Engineer: This site on the Prevent-host-death protein from Actinomycetes mixes acidic side chains with exposed nonpolar ones. How does a 65-residue minibinder cover the greasy parts without stranding charges that would otherwise sit in water?

The target is MAVHYDSYTDARAHLKDLLDAAERGRVATVRRDARTTAVVDRERLRYFLTSVCHSKAEVVAEAGGWSVFIPGLPLAADGATFDEAVDEMVDALREYADDWQDHLLDAPNHANNWGLVQLIVLSDDDQLREWLIGAGR

The starting binder is MSWELNRLLYLIPVDKTEEERRALIEALKAEGVEDADPEDLEYLRRRMRPARRRVYDEIMREILG

In silico complex, binder last:
Amino acid sequence: MAVHYDSYTDARAHLKDLLDAAERGRVATVRRDARTTAVVDRERLRYFLTSVCHSKAEVVAEAGGWSVFIPGLPLAADGATFDEAVDEMVDALREYADDWQDHLLDAPNHANNWGLVQLIVLSDDDQLREWLIGAGR
Amino acid sequence: MSWELNRLLYLIPVDKTEEERRALIEALKAEGVEDADPEDLEYLRRRMRPARRRVYDEIMREILG
Repeated sequence: MAVHYDSYTDARAHLKDLLDAAERGRVATVRRDARTTAVVDRERLRYFLTSVCHSKAEVVAEAGGWSVFIPGLPLAADGATFDEAVDEMVDALREYADDWQDHLLDAPNHANNWGLVQLIVLSDDDQLREWLIGAGR
Repeated sequence: MSWELNRLLYLIPVDKTEEERRALIEALKAEGVEDADPEDLEYLRRRMRPARRRVYDEIMREILG
């Protein structure tokens, strides 16, 4: 059953019911003027995003270290160990998500990365590591 | 940025021969590195280990000036 509020005022008056519905796995929608927004549970959204945004990270062992890169995106990192390279990629992902929300969302070569950015924002570091190496998909 | 360009830029070998260097430069040009978004290039460069970044900078200086 969908939960919908026709106005900002109506949603505000029933905010607890709206949040409770979203927490229980329903999508609550709120109309403001000509636009409708959705409120969804954070972890359910993150899980859905992991199922449609697959990490294509490649990990390469080299003399003197490890490299991680994501083909098709300008995301790459090096480390002396595998764990260090993955941690550097997590930092690179965080930086990218911040810059995307700041200005890259308007760039044609980055505009379609909304799903990836939300996955990064909604994940903690352990979840991002698992996403990068494929464990826990 | 194309998949092959991203791969070529990030996997620049540290111990290249002069022949390998020239082949890499030609491959990078063929993949359109001269038209790449400078911000994308900086994203790749900033997290390279020092040895790779030094070789990257040498190659990119030769290509871009």

Analyst: The complexes we discuss are modelled, and every binding outcome is a prediction drawn from them, with nothing measured. At the start, the binder's first helix lies against the target's strands, its third helix meets a target helix and nearby loops, and the following loop and fourth helix reach back to the strands.

Engineer: So if I change binder Trp3 to Ala and Tyr10 to Arg, does binding go down?

Analyst: No, predicted binding goes up, and this mutant becomes the running best. Both positions are in the first helix. Ala3 touches target Pro71, as tryptophan does. Tyr10 hydrogen-bonds to target Ala77 and Asp78, whereas Arg10 forms a salt bridge with Asp78, hydrogen-bonds to Ser67 and lies against Phe69 and Ala76. Binder Arg7 gains a bridge to target Glu58, though binder Arg49 loses its bridge to Asp78 and Leu11 leaves Phe69. The new charge pairing plausibly helps, but neither substitution can take sole credit.

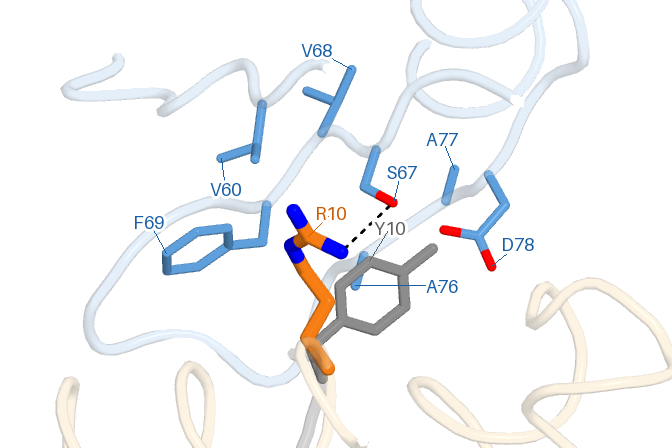
Tyr10 to Arg, with the old side chain gray, the new one orange, and target residues including Ser67, Phe69 and Asp78 blue. Throughout, dashed lines are the polar contacts of just the one model drawn; a bond that most other predictions lack is treated as absent in the text.

Engineer: Explain what Arg47 to Glu does to binding.

Analyst: It severely impairs predicted binding. Arg47, in the loop after the third helix, pairs with target Glu88 and Glu95 and rests against Ala77, Asp91 and Ala92. The mutant has no reliable modelled placement, but repulsion among those acids is the likely cause.

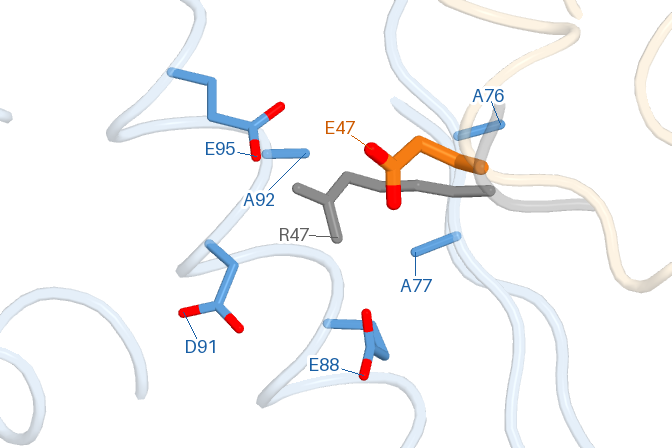
Arg47 to Glu, beside target Glu88, Asp91 and Glu95.

Engineer: Does Asp40 to Met with Arg49 to Lys make a weaker binder?

Analyst: Yes, it is predicted to be weaker. In the third helix, Met40 trades aspartate's hydrogen bonds with target Asn109 and His110 for packing against Leu104 and His110, while binder Tyr43 loses touch with Leu104. In the loop, Lys49 preserves the salt bridge to target Glu62. I suspect the lost hydrogen bonds, though either substitution could contribute.

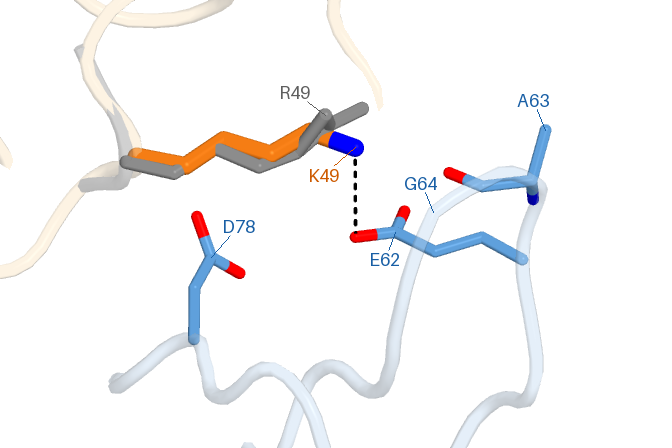
Arg49 to Lys, near target Glu62, Ala63 and Asp78.

Engineer: Would Asn6 to Val be worth keeping?

Analyst: Yes, computed binding improves, so it joins the running best. Asn6, in the first helix, hydrogen-bonds to the backbone of target Ile70 and Leu73. Valine instead nestles against Phe69, Pro71 and Gly72, and binder Leu11 regains Phe69. Covering this nonpolar patch seems worth more than those hydrogen bonds.

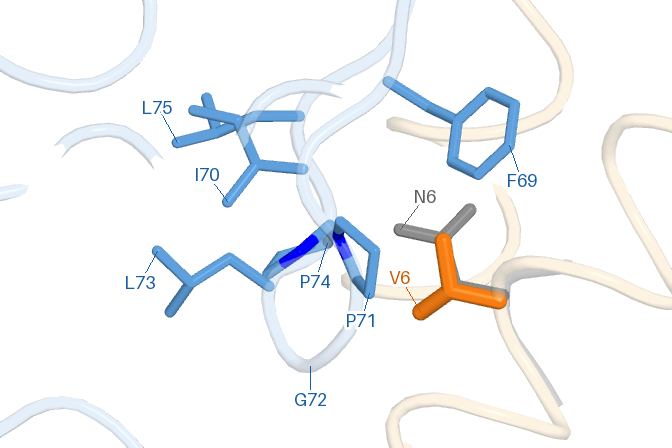
Asn6 to Val, with target Phe69 through Leu75.

Engineer: Is the mutant with Arg7 to His and Asp37 to Gln stronger or weaker than the running best?

Analyst: Much weaker, by prediction. His7 stays against target Phe69 but loses arginine's salt bridge to Glu58. In the loop before the third helix, Asp37 hydrogen-bonds to target Asn109, while Gln37 finds no lasting partner. Either loss could matter.

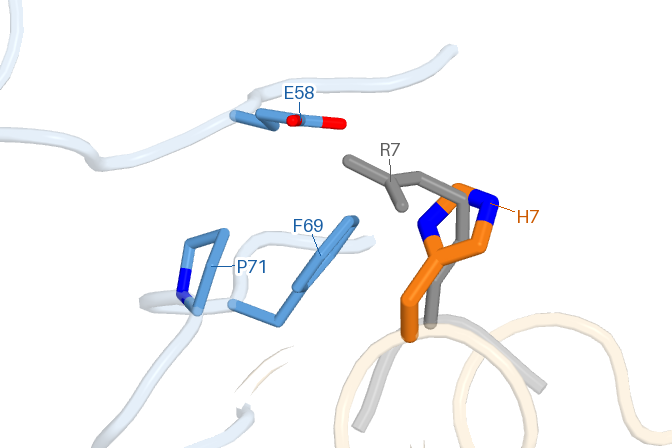
Arg7 to His, near target Glu58, Phe69 and Pro71.

Engineer: True or false: Ala3 to Ser with Leu11 to Trp binds less tightly than the running best.

Analyst: True, far less tightly in the model. Ser3 keeps target Pro71 and adds a hydrogen bond to the Gly72 backbone. Just past the first helix, Leu11 touches target Val60 and Phe69, but Trp11 reaches only Val60. Binder Val6 also loses Pro71 and Gly72, suggesting that the pair disturbs how the helix sits.

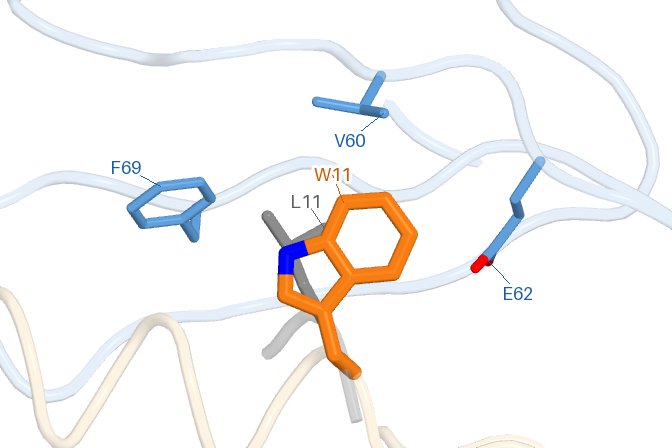
Leu11 to Trp, beside target Val60, Glu62 and Phe69.

Engineer: If I introduce Arg49 to Glu and Arg52 to Val, does binding go down?

Analyst: Yes, predicted binding drops sharply. Arg49 pairs with target Glu62, and Arg52, in the fourth helix, with Glu62 and Asp78. The mutant cannot be placed with confidence. Reversing one charge and removing the other probably leaves those acids facing repulsion where they had partners.

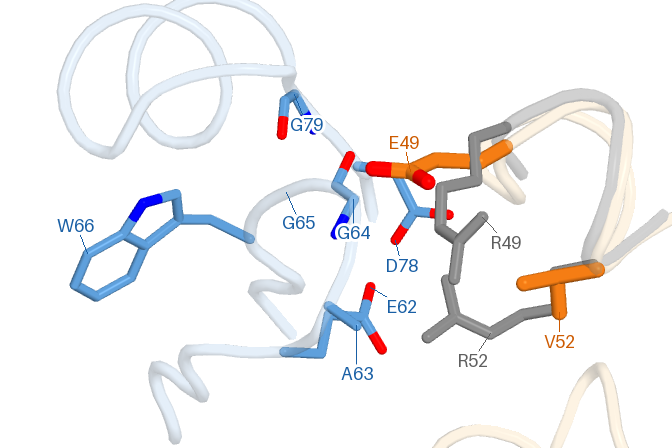
Arg49 to Glu and Arg52 to Val, laid onto the earlier design's pose near target Glu62 and Asp78.

Engineer: What do Tyr43 to Phe and Arg47 to Gln do together?

Analyst: They greatly impair predicted binding. Tyr43, in the third helix, hydrogen-bonds to target Asp99, and phenylalanine lacks the hydroxyl for that. Neutral glutamine cannot reproduce Arg47's salt bridges to target Glu88 and Glu95. The mutant's arrangement is uncertain, so these losses are inferred from chemistry.

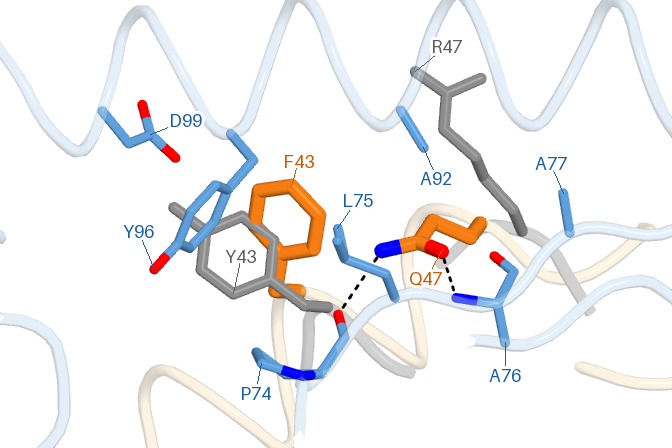
Tyr43 to Phe and Arg47 to Gln, with target Pro74, Ala92, Tyr96 and Asp99.

Engineer: I wonder whether Glu39 to Asp with Leu44 to Phe makes a weaker binder.

Analyst: Yes, a much weaker one is expected. Both sit in the third helix, where Glu39 hydrogen-bonds to target His103 and Leu44 touches Pro74. A shorter acid might fall short, and a rigid ring might crowd the proline, but there is no dependable structure to settle it.

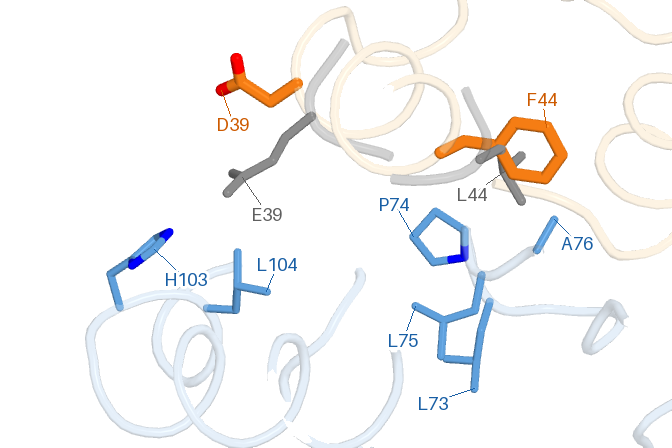
Glu39 to Asp and Leu44 to Phe, near target Pro74, Leu75 and His103.

Engineer: Would Leu11 to Glu with Asp37 to Glu be worth adopting?

Analyst: No, computed binding declines steeply. Glu11 gives up leucine's contacts with target Val60 and Phe69, a nonpolar surface ill suited to a carboxylate. Glu37 keeps its charge but only grazes target Asn109, where aspartate makes a hydrogen bond. Their shares of the decline cannot be separated.

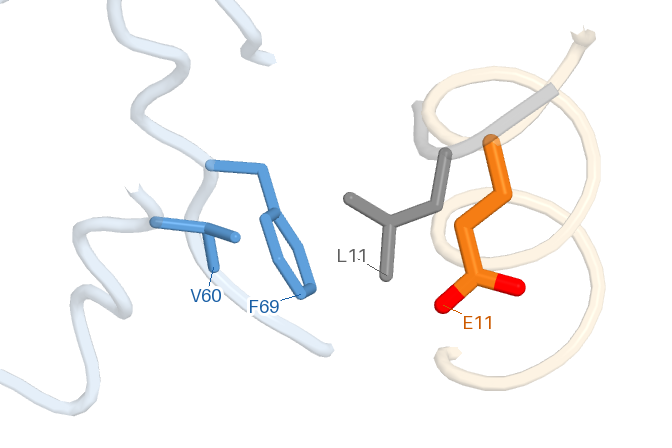
Leu11 to Glu, beside target Val60 and Phe69.

Engineer: Is the Tyr43 to Leu mutant stronger or weaker than the running best?

Analyst: Weaker, according to the prediction. Leucine still meets target Pro74 and Tyr96 but loses Leu104 and the hydrogen bond to Asp99. Binder Leu11 also comes away from its patch. Tyrosine's reach and polar tip appear to offer more than a plain hydrophobe does.

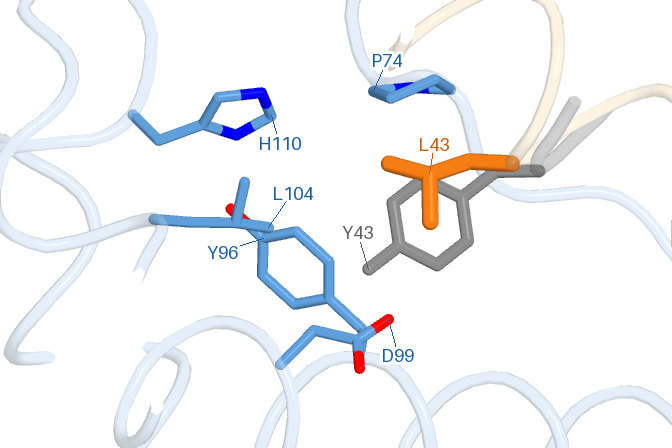
Tyr43 to Leu, among target Pro74, Tyr96, Asp99 and Leu104.

Engineer: True or false: the Arg49 to Ser mutant binds less tightly.

Analyst: True, and the predicted loss is large. Serine retains the hydrogen bond from its own backbone to target Asp78, but loses the salt bridge to Glu62 and the hydrogen bond to Ala63's backbone. This lone substitution suggests that the long, positive side chain matters here.

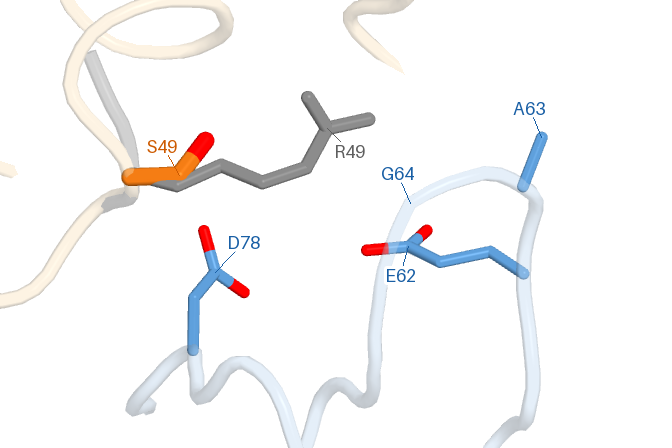
Arg49 to Ser, with target Glu62, Ala63 and Asp78.

Engineer: If I introduce Val6 to Arg and Asp40 to Gln, does binding go down?

Analyst: Yes, it falls a long way in the prediction, which yields no trustworthy placement. Arginine may be too long and polar for valine's spot by target Phe69 and Pro71, and glutamine may not reproduce aspartate's bonds to target Asn109 and His110.

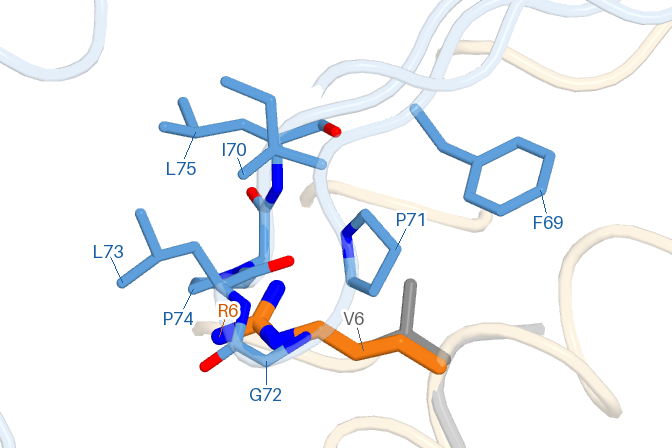
Val6 to Arg, laid onto the earlier design's pose near target Phe69, Pro71 and Gly72.

Engineer: Explain what Arg52 to Lys with Arg61 to Glu does.

Analyst: The pair enhances predicted binding, and both enter the running best. In the fourth helix, Lys52 keeps arginine's salt bridges to target Glu62 and Asp78, while binder position 61 has no persistent target contact before or after. The contacts do not explain the gain.

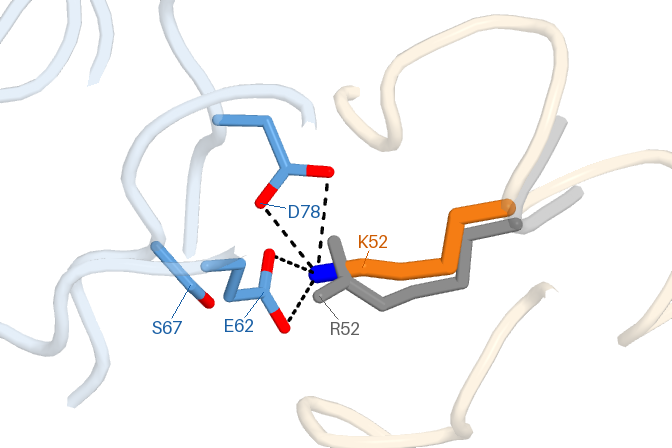
Arg52 to Lys, near target Glu62, Ser67 and Asp78.

Engineer: Might Met48 to Tyr with Lys52 to Tyr make a weaker binder?

Analyst: Yes, far weaker as computed. Met48, in the loop, only brushes target Asp78, whereas Lys52 bridges to it and Glu62. Tyrosine cannot supply that charge, and two rings could add crowding, though the mutant's position is too uncertain to tell.

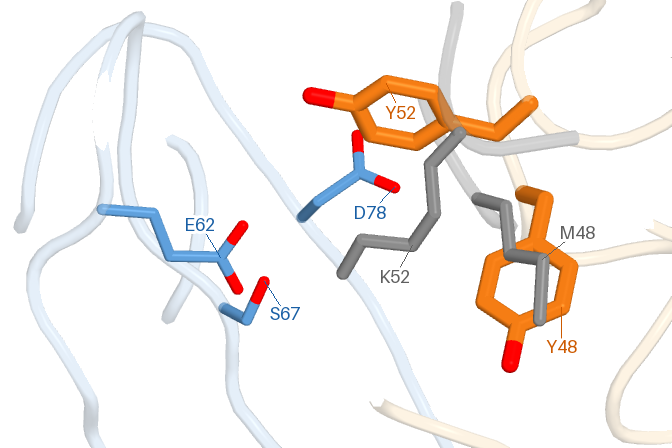
Met48 to Tyr and Lys52 to Tyr, with target Glu62, Ser67 and Asp78.

Engineer: Would Arg10 to Ile be worth keeping?

Analyst: No, predicted binding declines heavily. Isoleucine still lies against target Phe69 and Ala76 but loses the Asp78 salt bridge and the hydrogen bonds to Ser67 and the Ala77 backbone. Binder Arg49 picks up a bridge to Asp78 and Lys52 a bond to Ser67, apparently without making up the difference.

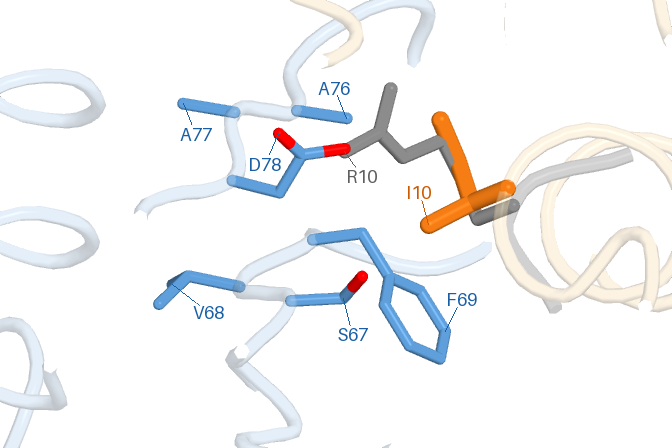
Arg10 to Ile, beside target Ser67, Phe69, Ala76 and Asp78.

Engineer: Is Ser2 to Asn with Val6 to Leu stronger or weaker than the running best?

Analyst: Much weaker in the model. Near the binder's N terminus, Ser2 skims target Gly72, and Asn2 holds no contact. Leu6 keeps target Phe69 but loses Pro71 and Gly72, while binder Ala3 and Arg7 lose packing too. The longer leucine may unseat the helix, although its effect is not isolated.

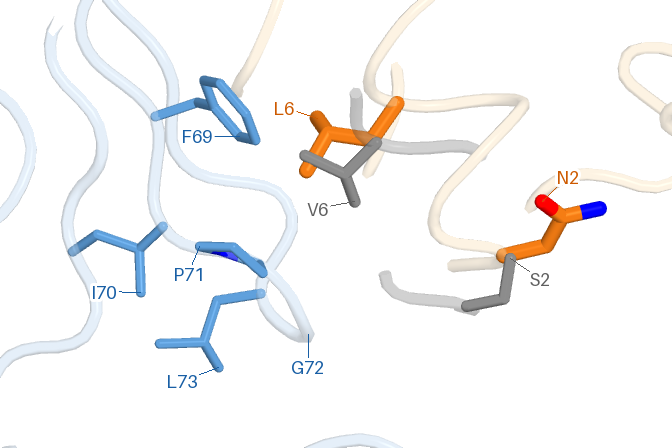
Ser2 to Asn and Val6 to Leu, near target Phe69, Pro71 and Gly72.

Engineer: True or false: the Asp40 to Thr mutant binds less tightly.

Analyst: True, far less tightly by prediction. Asp40 rests on target Pro74 and hydrogen-bonds to Asn109 and His110. No reliable complex emerges with threonine, which presumably cannot match the carboxylate's geometry or charge. The mutants containing methionine or glutamine here fit that reading.

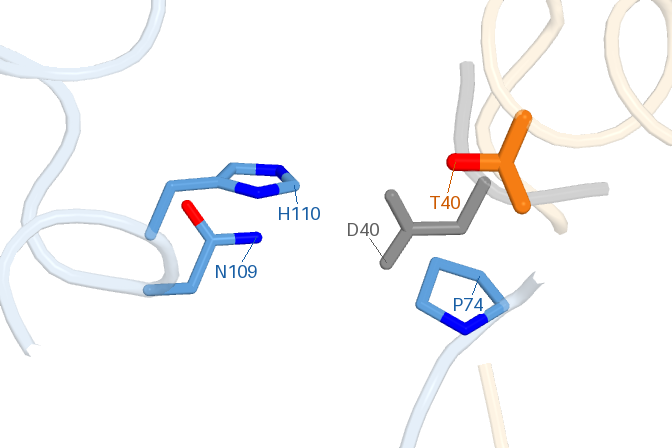
Asp40 to Thr, with target Pro74, Asn109 and His110.

Engineer: Which design ranks best overall?

Analyst: The one carrying Trp3 to Ala, Asn6 to Val, Tyr10 to Arg, Arg52 to Lys and Arg61 to Glu. It is predicted to bind far better than the start, with a confidently modelled interface.

Its sequence is MSAELVRLLRLIPVDKTEEERRALIEALKAEGVEDADPEDLEYLRRRMRPAKRRVYDEIMEEILG

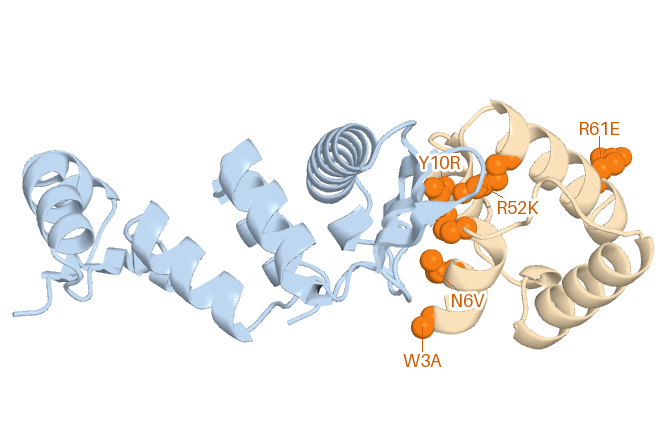
The whole final complex, with the target pale blue, the binder pale orange and side chains that differ from the start as orange spheres.

Engineer: What does this target want from a binder?

Analyst: The predictions favor long, positive side chains facing its acids. Single substitutions make the clearest case for binder Arg10 at target Asp78, Arg47 at Glu88 and Glu95, and Arg49 at Glu62. Paired substitutions also support binder Arg7 at target Glu58 and a positive residue at position 52.

They favor modest nonpolar side chains on the greasy patches: binder Val6 against target Phe69 and Pro71 and, less certainly, Leu11 against Val60 and Phe69, and Leu44 against Pro74. They also favor specific hydrogen bonds, from binder Tyr43 to target Asp99 and from binder Asp40 to target Asn109 and His110, probably helped by binder Asp37.

On these predictions, avoid removing or reversing the interface's positive charges, replacing Asp40 or shortening Tyr43, and be wary of extra bulk or charge at binder positions 6, 11 and 44.